# Minibinder substitutions against a Limnohabitans DUF4398 protein

The target is a DUF4398 domain-containing protein from Limnohabitans, and the sequence used here may be just one domain of it.

Target sequence: MPMSDDHHLIETAYALHVSEHYRRASEELLHAYQRNKEANRHHEAGAYKAALHHVKLSKHHAFNAHEHLKEALVISEKISQSDASFSQRAGILGKSGLQ

Starting minibinder, 90 residues: NDLLKEFIKTIRFNIRAVREFMKLVRKQASDPNSPEYKNIMRILKKFLRDYKKELKKLKAKYAAAGGDDDDDDDDDDDADADDDDDDDAA

This is the structural model for those sequences.
Amino acid sequence: MPMSDDHHLIETAYALHVSEHYRRASEELLHAYQRNKEANRHHEAGAYKAALHHVKLSKHHAFNAHEHLKEALVISEKISQSDASFSQRAGILGKSGLQ
Amino acid sequence: NDLLKEFIKTIRFNIRAVREFMKLVRKQASDPNSPEYKNIMRILKKFLRDYKKELKKLKAKYAAAGGDDDDDDDDDDDADADDDDDDDAA
């Protein structure tokens, strides 16, 4: 008989990894937004080097967020045949990631 | 004018990242009427609105400076179909 405890532990580990990627992506998207606002402020003030600095930081944060979302999708597809309970954990992003 | 071009590229990339996150949130939502889903979607839609507004300004500045910006595919405006009106307090 297959061991259901091993399958549960594997699915739980995958779900935790997906949730961590969601949390990270949420943080990076917030940081990218904040950096873009700073870049706009500096650009309007004529501080073009400072604006460019914040643009580069915004791009870096957005790239990191995209990478986390890609990883979450890859892992989610590996366990998507199991169930949808993982999506309840992903809801954590709405509570804490964008504050 | 390379600065403006880098601005435009970065904002386009940010818009894509926000749209991808919105797609994921919609796909993973167990209850689209939950307050948490509505809150995260409202925040992400605000990011999109702000980014699209700024992109429009930057493209106009770039064109006025003689820049040759490709006709990009910023062809969607679907972010506000069923949201509440969010009032910019700033």
């Amino acid at each position: 008989m297959p061991m259901s405890d091993d399958h549960h532990l594997i699915e739980t580990a995958y779900a935790l990894h997906v949730s961590e990627h969601y949390r990270r992506a949420s943080e990076e998207l917030l940081h990218a937004y904040q950096r873009n606002k700073e870049a706009n402020r500096h650009h309007e003030a004529g501080a073009y080097k400072a604006a460019l600095h914040h643009v580069k930081l915004s791009k870096h944060h957005a790239f990191n967020a995209h990478e986390h979302l890609k990883e979450a999708l890859v892992i989610s597809e590996k366990i998507s045949q199991s169930d949808a309970s993982f999506s309840q954990r992903a809801g954590i992003l709405g509570k804490s990631g964008l504050q | 004018n390379d600065l403006l071009k880098e601005f435009i590229k970065t904002i386009r990339f940010n818009i894509r990242a926000v749209r991808e996150f919105m797609k994921l949130v919609r796909k993973q939502a167990s209850d689209p009427n939950s307050p948490e889903y509505k809150n995260i979607m409202r925040i992400l839609k605000k990011f999109l609105r702000d980014y699209k507004k700024e992109l429009k300004k930057l493209k106009a500045k770039y064109a006025a400076a003689g820049g040759d910006d490709d006709d990009d595919d910023d062809d969607d405006d679907d972010a506000d179909a069923d949201d509440d009106d969010d009032d910019d307090a700033a």

The site is a helical surface where the target's L29, L30, V55 and L69 lie among aromatic residues such as Y22, Y33 and F63 and polar ones such as N36, H43 and S58. The binder meets it with two helices. All structures and binding effects described here are computed, not measured.

Each candidate is built from the reference, the best design so far, and compared with it. Substitutions always refer to the binder.

## F13I and I43F

In the binder, F13 of helix 1 rests against target A62 and F63, while I43 of helix 2 has no lasting contact with the target. The pair of substitutions is predicted to destabilize the complex and is not kept. The candidate has no reliable binding pose, so its contacts cannot be read. Losing the ring at position 13 is a plausible cause, but the added bulk at 43 could also matter.

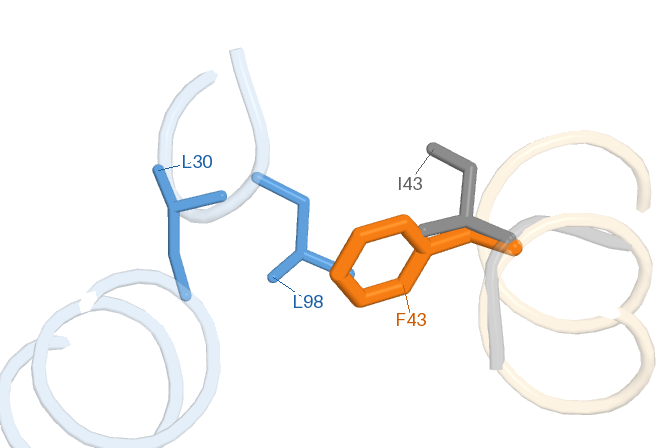
I43F, laid onto the earlier design's pose near target L30 and L98, with the old side chain in gray, the new one in orange and target residues in blue. Throughout, dashed lines are the polar contacts of just the one model drawn; the discussion ignores those that don't recur across predictions.

## F47W

The binder's F47, in helix 2, lies against target L30 and Y33. Tryptophan here is predicted to stabilize the complex greatly, and this candidate becomes the reference. W47 keeps those contacts and also reaches target L29. The broader indole ring probably buries more of this hydrophobic patch.

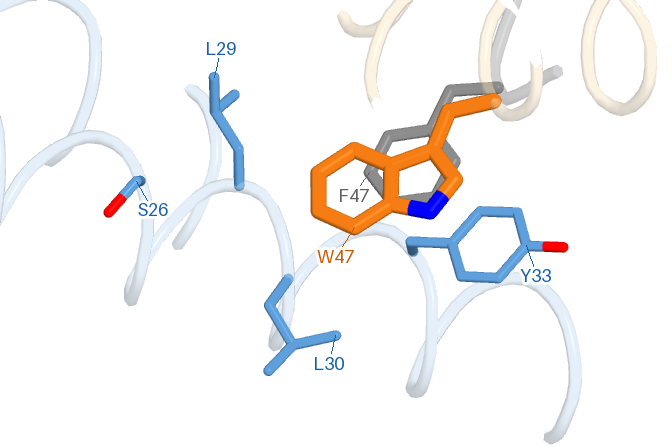
F47W with target S26, L29, L30 and Y33.

## Y51D

Y51 in binder helix 2 hydrogen-bonds to the backbone of target Y33 and leans on Y33 and N36. Replacing it with aspartate is predicted to be very harmful, so tyrosine stays. The modelled pose becomes uncertain. A short, charged side chain probably can neither cover the same surface nor reach that backbone.

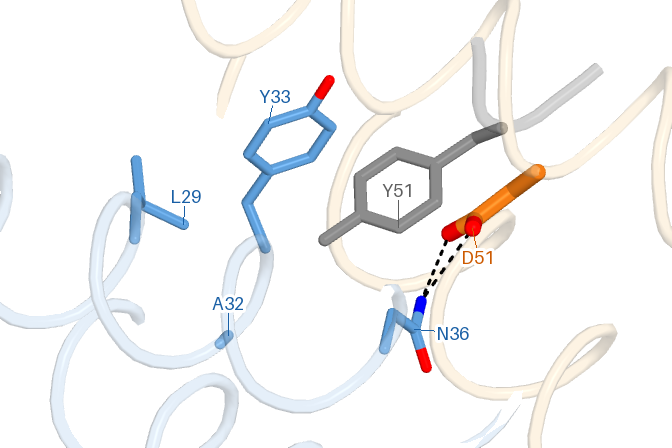
Y51D with target L29, A32, Y33 and N36.

## F7W

In helix 1, the binder's F7 sits among target A39, N40, H43 and V55. The change to tryptophan is predicted to be helpful and is carried forward. W7 retains these neighbours and adds a hydrogen bond to target N36, although binder L3 loses touch with target H43. Indole has an NH donor that phenylalanine lacks, which likely suits this partly polar spot.

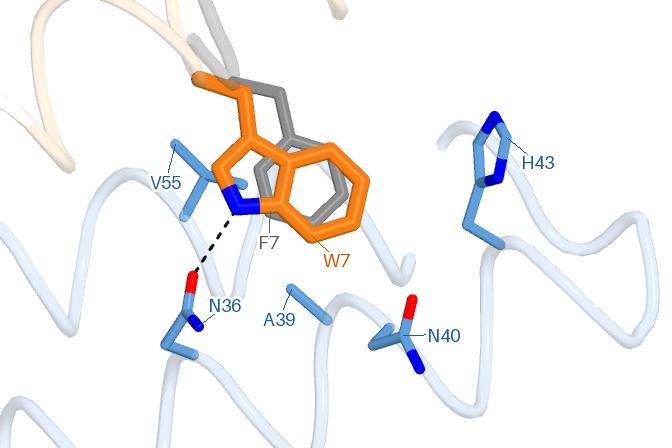
F7W with target N36, A39, N40, H43 and V55.

## I43T

The binder's I43 only grazes L98 and Q99 at the target's C-terminus. Threonine is predicted to be harmless but brings no gain, and the reference stands. T43 makes no persistent contact, suggesting that the isoleucine contributes little to the interface.

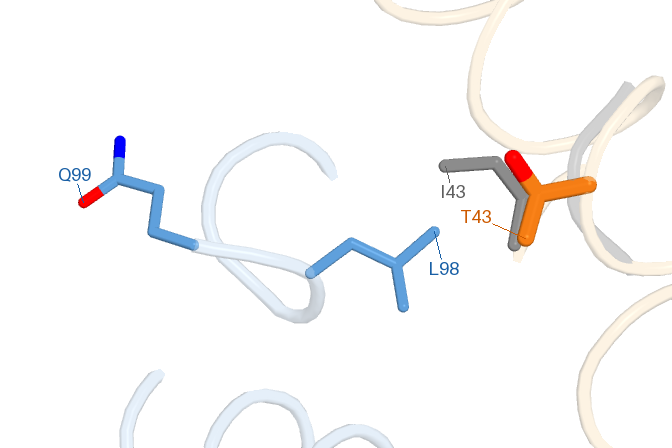
I43T with target L98 and Q99.

## Y51F

This substitution removes the hydroxyl from binder Y51, which bonds to the backbone of target Y33 while its ring meets Y33 and N36. It is predicted to destabilize the complex and is dropped. F51 keeps the ring contacts but loses the hydrogen bond, the likely cause.

Elsewhere, binder K27 gains a salt bridge to target E77. The binder also loses E6's contact with target L52, E20's hydrogen bond to target H66 and Q28's packing against target Y22.

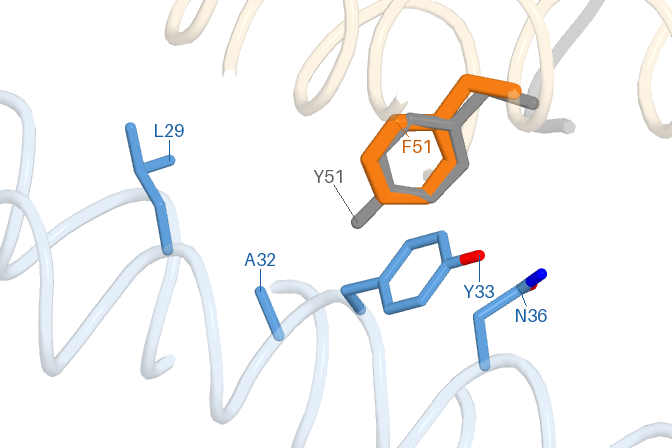
Y51F with target L29, A32, Y33 and N36.

## N14F

N14 in binder helix 1 forms a hydrogen bond with target S58. Phenylalanine in its place is predicted to destabilize the complex severely, so asparagine is retained. F14 touches target A32, S58 and A62 but cannot make that bond. Binder E6, E20 and Y51 also lose their contacts with target L52, H66 and N36, respectively. The ring may be too bulky here, disturbing the fit of both helices.

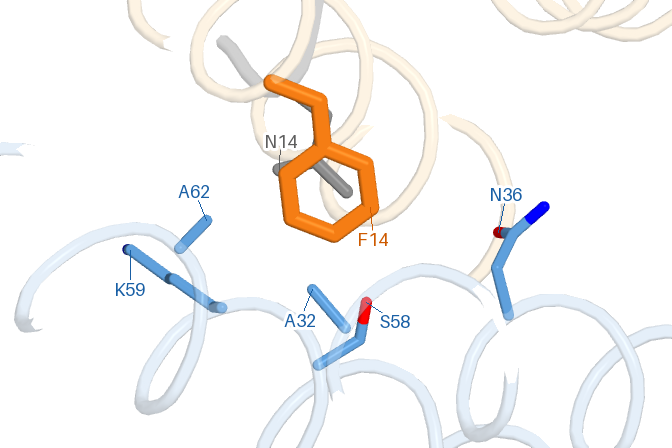
N14F with target A32, N36, S58, K59 and A62.

## L24I and E54Q

The binder's L24, in helix 1, contacts target Y22, L69 and L73, and its E54, in helix 2, just brushes target N36 and N40. Together the substitutions are predicted to stabilize the complex, and both enter the reference.

I24 stays against Y22 and L69 but gives up L73, while Q54 hydrogen-bonds to N36. The neutral amide may also relieve repulsion, since E54 lies near target E44 in the starting design. Neither substitution is tested alone, so the credit cannot be divided.

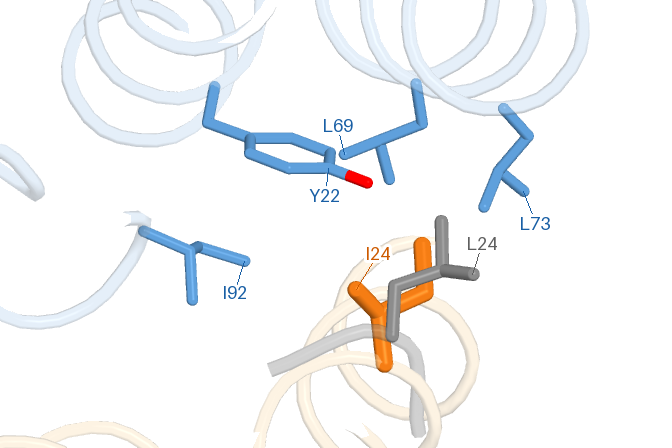
L24I with target Y22, L69, L73 and I92.

## Y51F again

In the current reference, binder Y51 still bonds to the backbone of target Y33 and rests on Y33 and N36. Phenylalanine is once more predicted to be harmful and is left out. The ring contacts survive, and this time the hydrogen bond is the only interaction lost. That strengthens the inference that the hydroxyl itself matters.

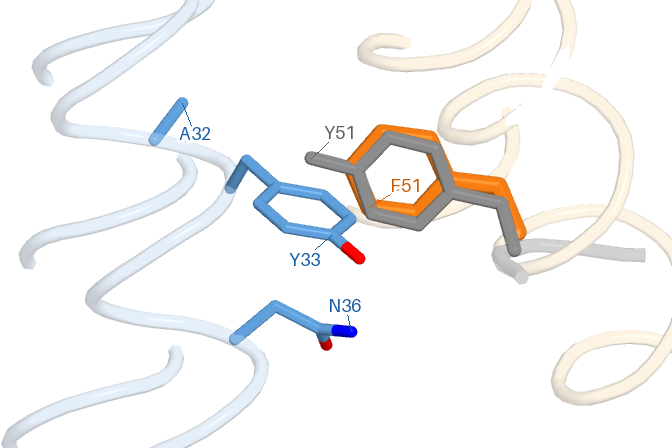
Y51F with target A32, Y33 and N36.

## A17V and D50L

A17 in binder helix 1 makes only glancing contact with target L29, A62 and L69. D50 in helix 2 both touches and hydrogen-bonds to target Y33. This candidate is predicted to destabilize the complex strongly, and the reference is unchanged.

V17 meets target L29 and H66, and L50 stays against Y33 without the hydrogen bond. Other contacts shift: binder F21 trades target S26 for A25, binder L4 and I11 pick up target H43 and N36, and binder E6 and Y51 part from target L52 and N36. The missing bond is a plausible cause, though this candidate cannot separate the two substitutions.

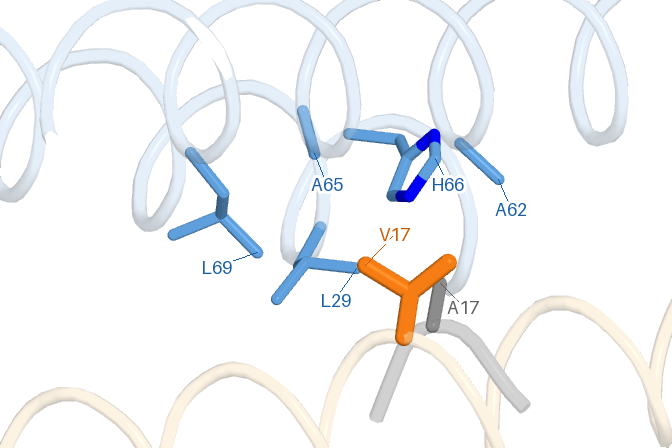
A17V with target L29, A62, A65, H66 and L69.

## W47L

The binder's W47 covers target L29, L30 and Y33. Leucine is predicted to be very harmful, and tryptophan remains. L47 reaches only Y33. Across leucine, phenylalanine and tryptophan, the predictions appear to follow how much of this patch the side chain covers, so hydrophobicity alone seems insufficient.

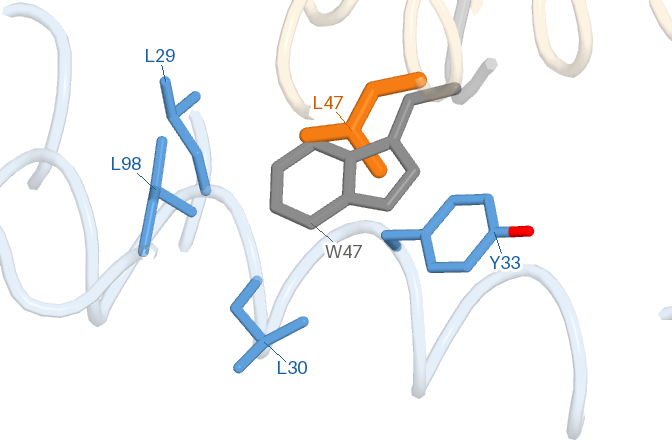
W47L with target L29, L30, Y33 and L98.

## D80A

D80 lies in the binder's acidic tail and has no regular target partner. Alanine is predicted to leave the complex about as stable as before and is not adopted. A80 finds no partner either, which probably explains the lack of effect.

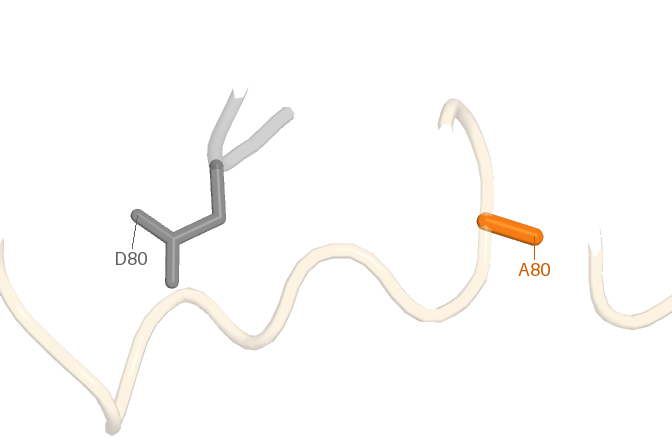
D80A, with the old binder laid onto the new pose and no target residue close enough to draw.

## A17V alone

Binder A17, lightly touching target L29, A62 and L69, now becomes valine with D50 left in place. The change is predicted to be harmless, with no advantage, so alanine stays. V17 contacts target L29, A65 and H66, showing that closer packing need not improve a prediction. The earlier penalty therefore probably comes from D50L, by itself or in combination with the valine.

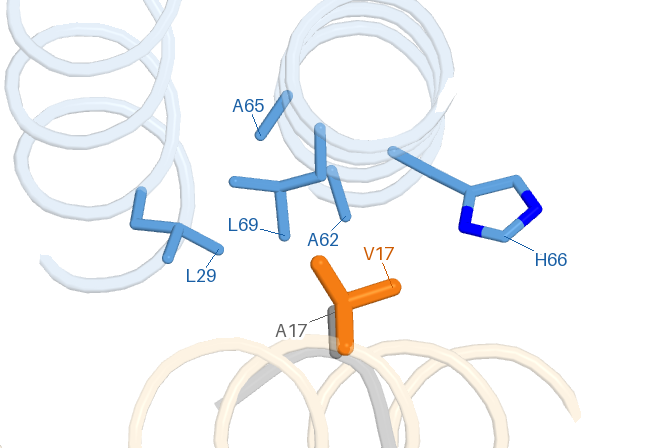
A17V with target L29, A62, A65, H66 and L69.

## D72A

D72 is another residue of the binder's tail with no sustained target contact. The predicted effect of alanine is neutral, and the reference is kept. A72 also stays out of the interface. The salt bridge between binder E6 and target K59 disappears, apparently at little cost.

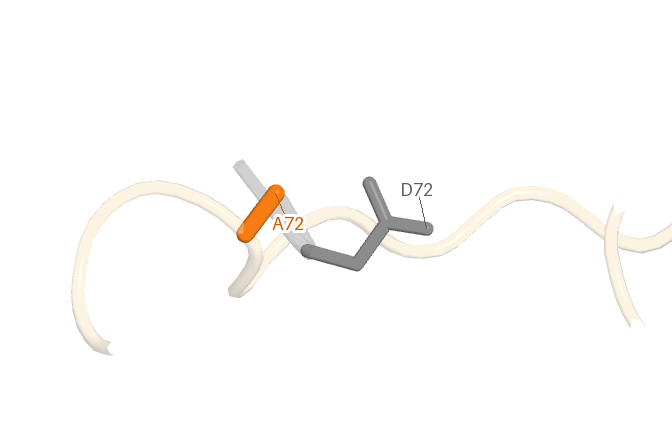
D72A, with no target residue near enough to be shown.

## F13Y and A29I

Binder F13 lies against target A62 and F63, whereas A29, in a binder loop, does not engage the target. The combination is predicted to be harmful and is discarded. Y13 keeps the old contacts and adds target H66, and I29 remains unengaged. These contacts do not explain the decline, and either substitution could be responsible.

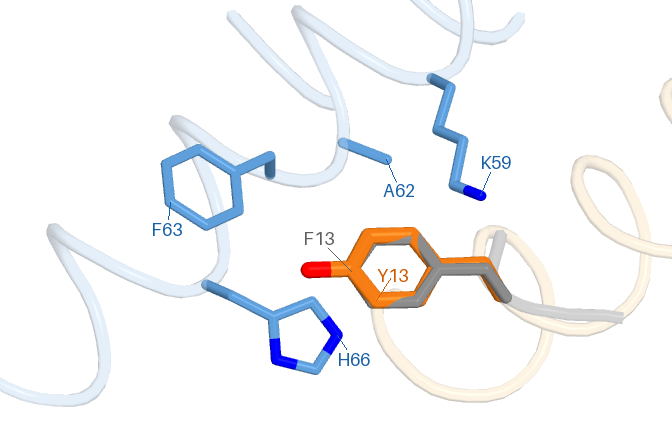
F13Y with target K59, A62, F63 and H66.

## L3Y

Near the start of helix 1, binder L3 nestles against target Y48, A51 and L52. Tyrosine is predicted to be harmless but no more helpful, so it is not carried forward. Y3 preserves those contacts and also touches and hydrogen-bonds to target H43. Binder K61 gains a bond to H43 too, while binder E6 loses its salt bridge to target K59. The new bonds may be worth little if water competes for them at this edge of the interface.

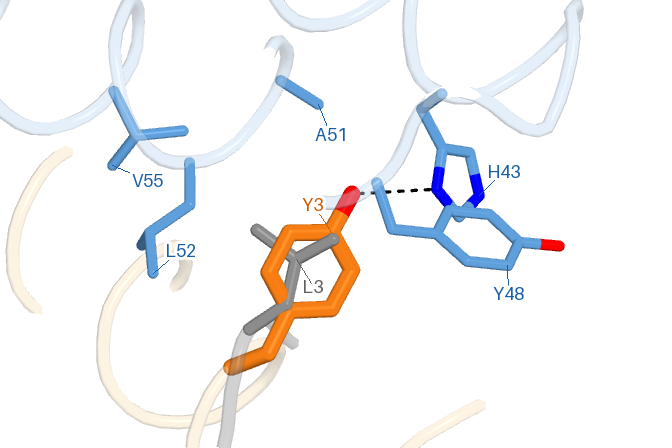
L3Y with target H43, Y48, A51, L52 and V55.

## K46M

K46 in binder helix 2 only skims target Y33. Methionine is predicted neither to stabilize nor to destabilize the complex, and lysine stays. M46 forms no lasting contact, so the position seems peripheral. The salt bridge from binder E6 to target K59 again drops out without a clear penalty.

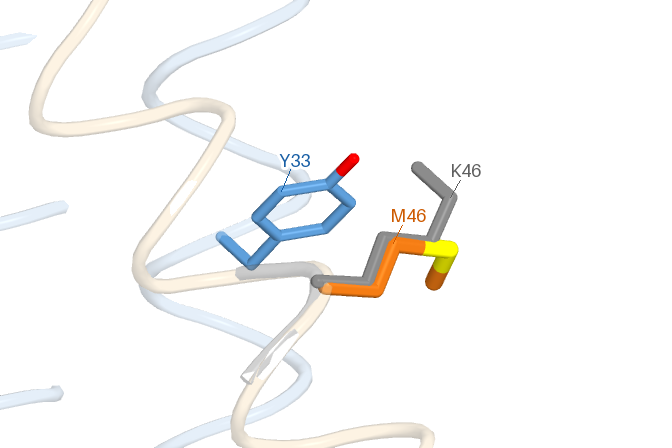
K46M with target Y33.

## The final design and what the target wants

The best design carries F7W, L24I, F47W and E54Q. It is predicted to bind far better than the starting design, with a confidently modelled interface.

Final sequence: NDLLKEWIKTIRFNIRAVREFMKIVRKQASDPNSPEYKNIMRILKKWLRDYKKQLKKLKAKYAAAGGDDDDDDDDDDDADADDDDDDDAA

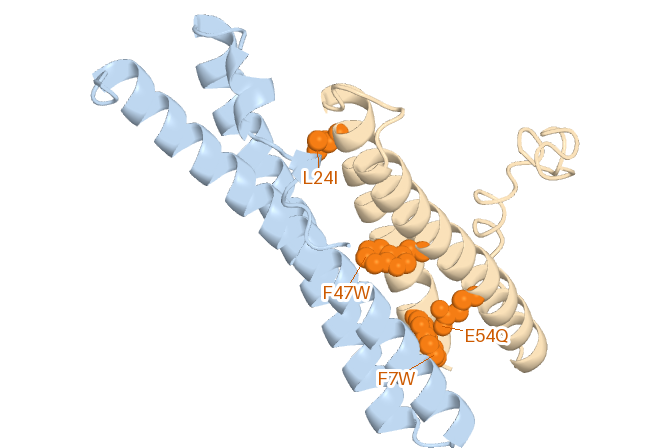
The whole final complex, with the target in pale blue, the binder in pale orange and the side chains that differ from the start as orange spheres.

The predictions favor tryptophan at two binder positions: 47, where it spans target L29, L30 and Y33, and 7, where it lies against target A39, N40, H43 and V55 and bonds to N36. They also favor specific polar partners: binder Y51 for the backbone of target Y33, binder N14 for target S58 and, less directly, binder D50 for target Y33.

Binder I24 and Q54 are favored as a pair. Binder F13, beside target A62 and F63, is the safer choice at its position, although it is only ever changed alongside another residue. Binder T10, F21 and Q28 contribute modelled contacts but are untested. Binder positions 3, 17, 43, 46, 72 and 80 tolerate their single substitutions without gain.

The predictions argue against a smaller side chain at 47, the loss of either hydroxyl or ring at 51, and swapping the hydrogen-bonding residues at 14 and probably 50 for hydrophobic ones.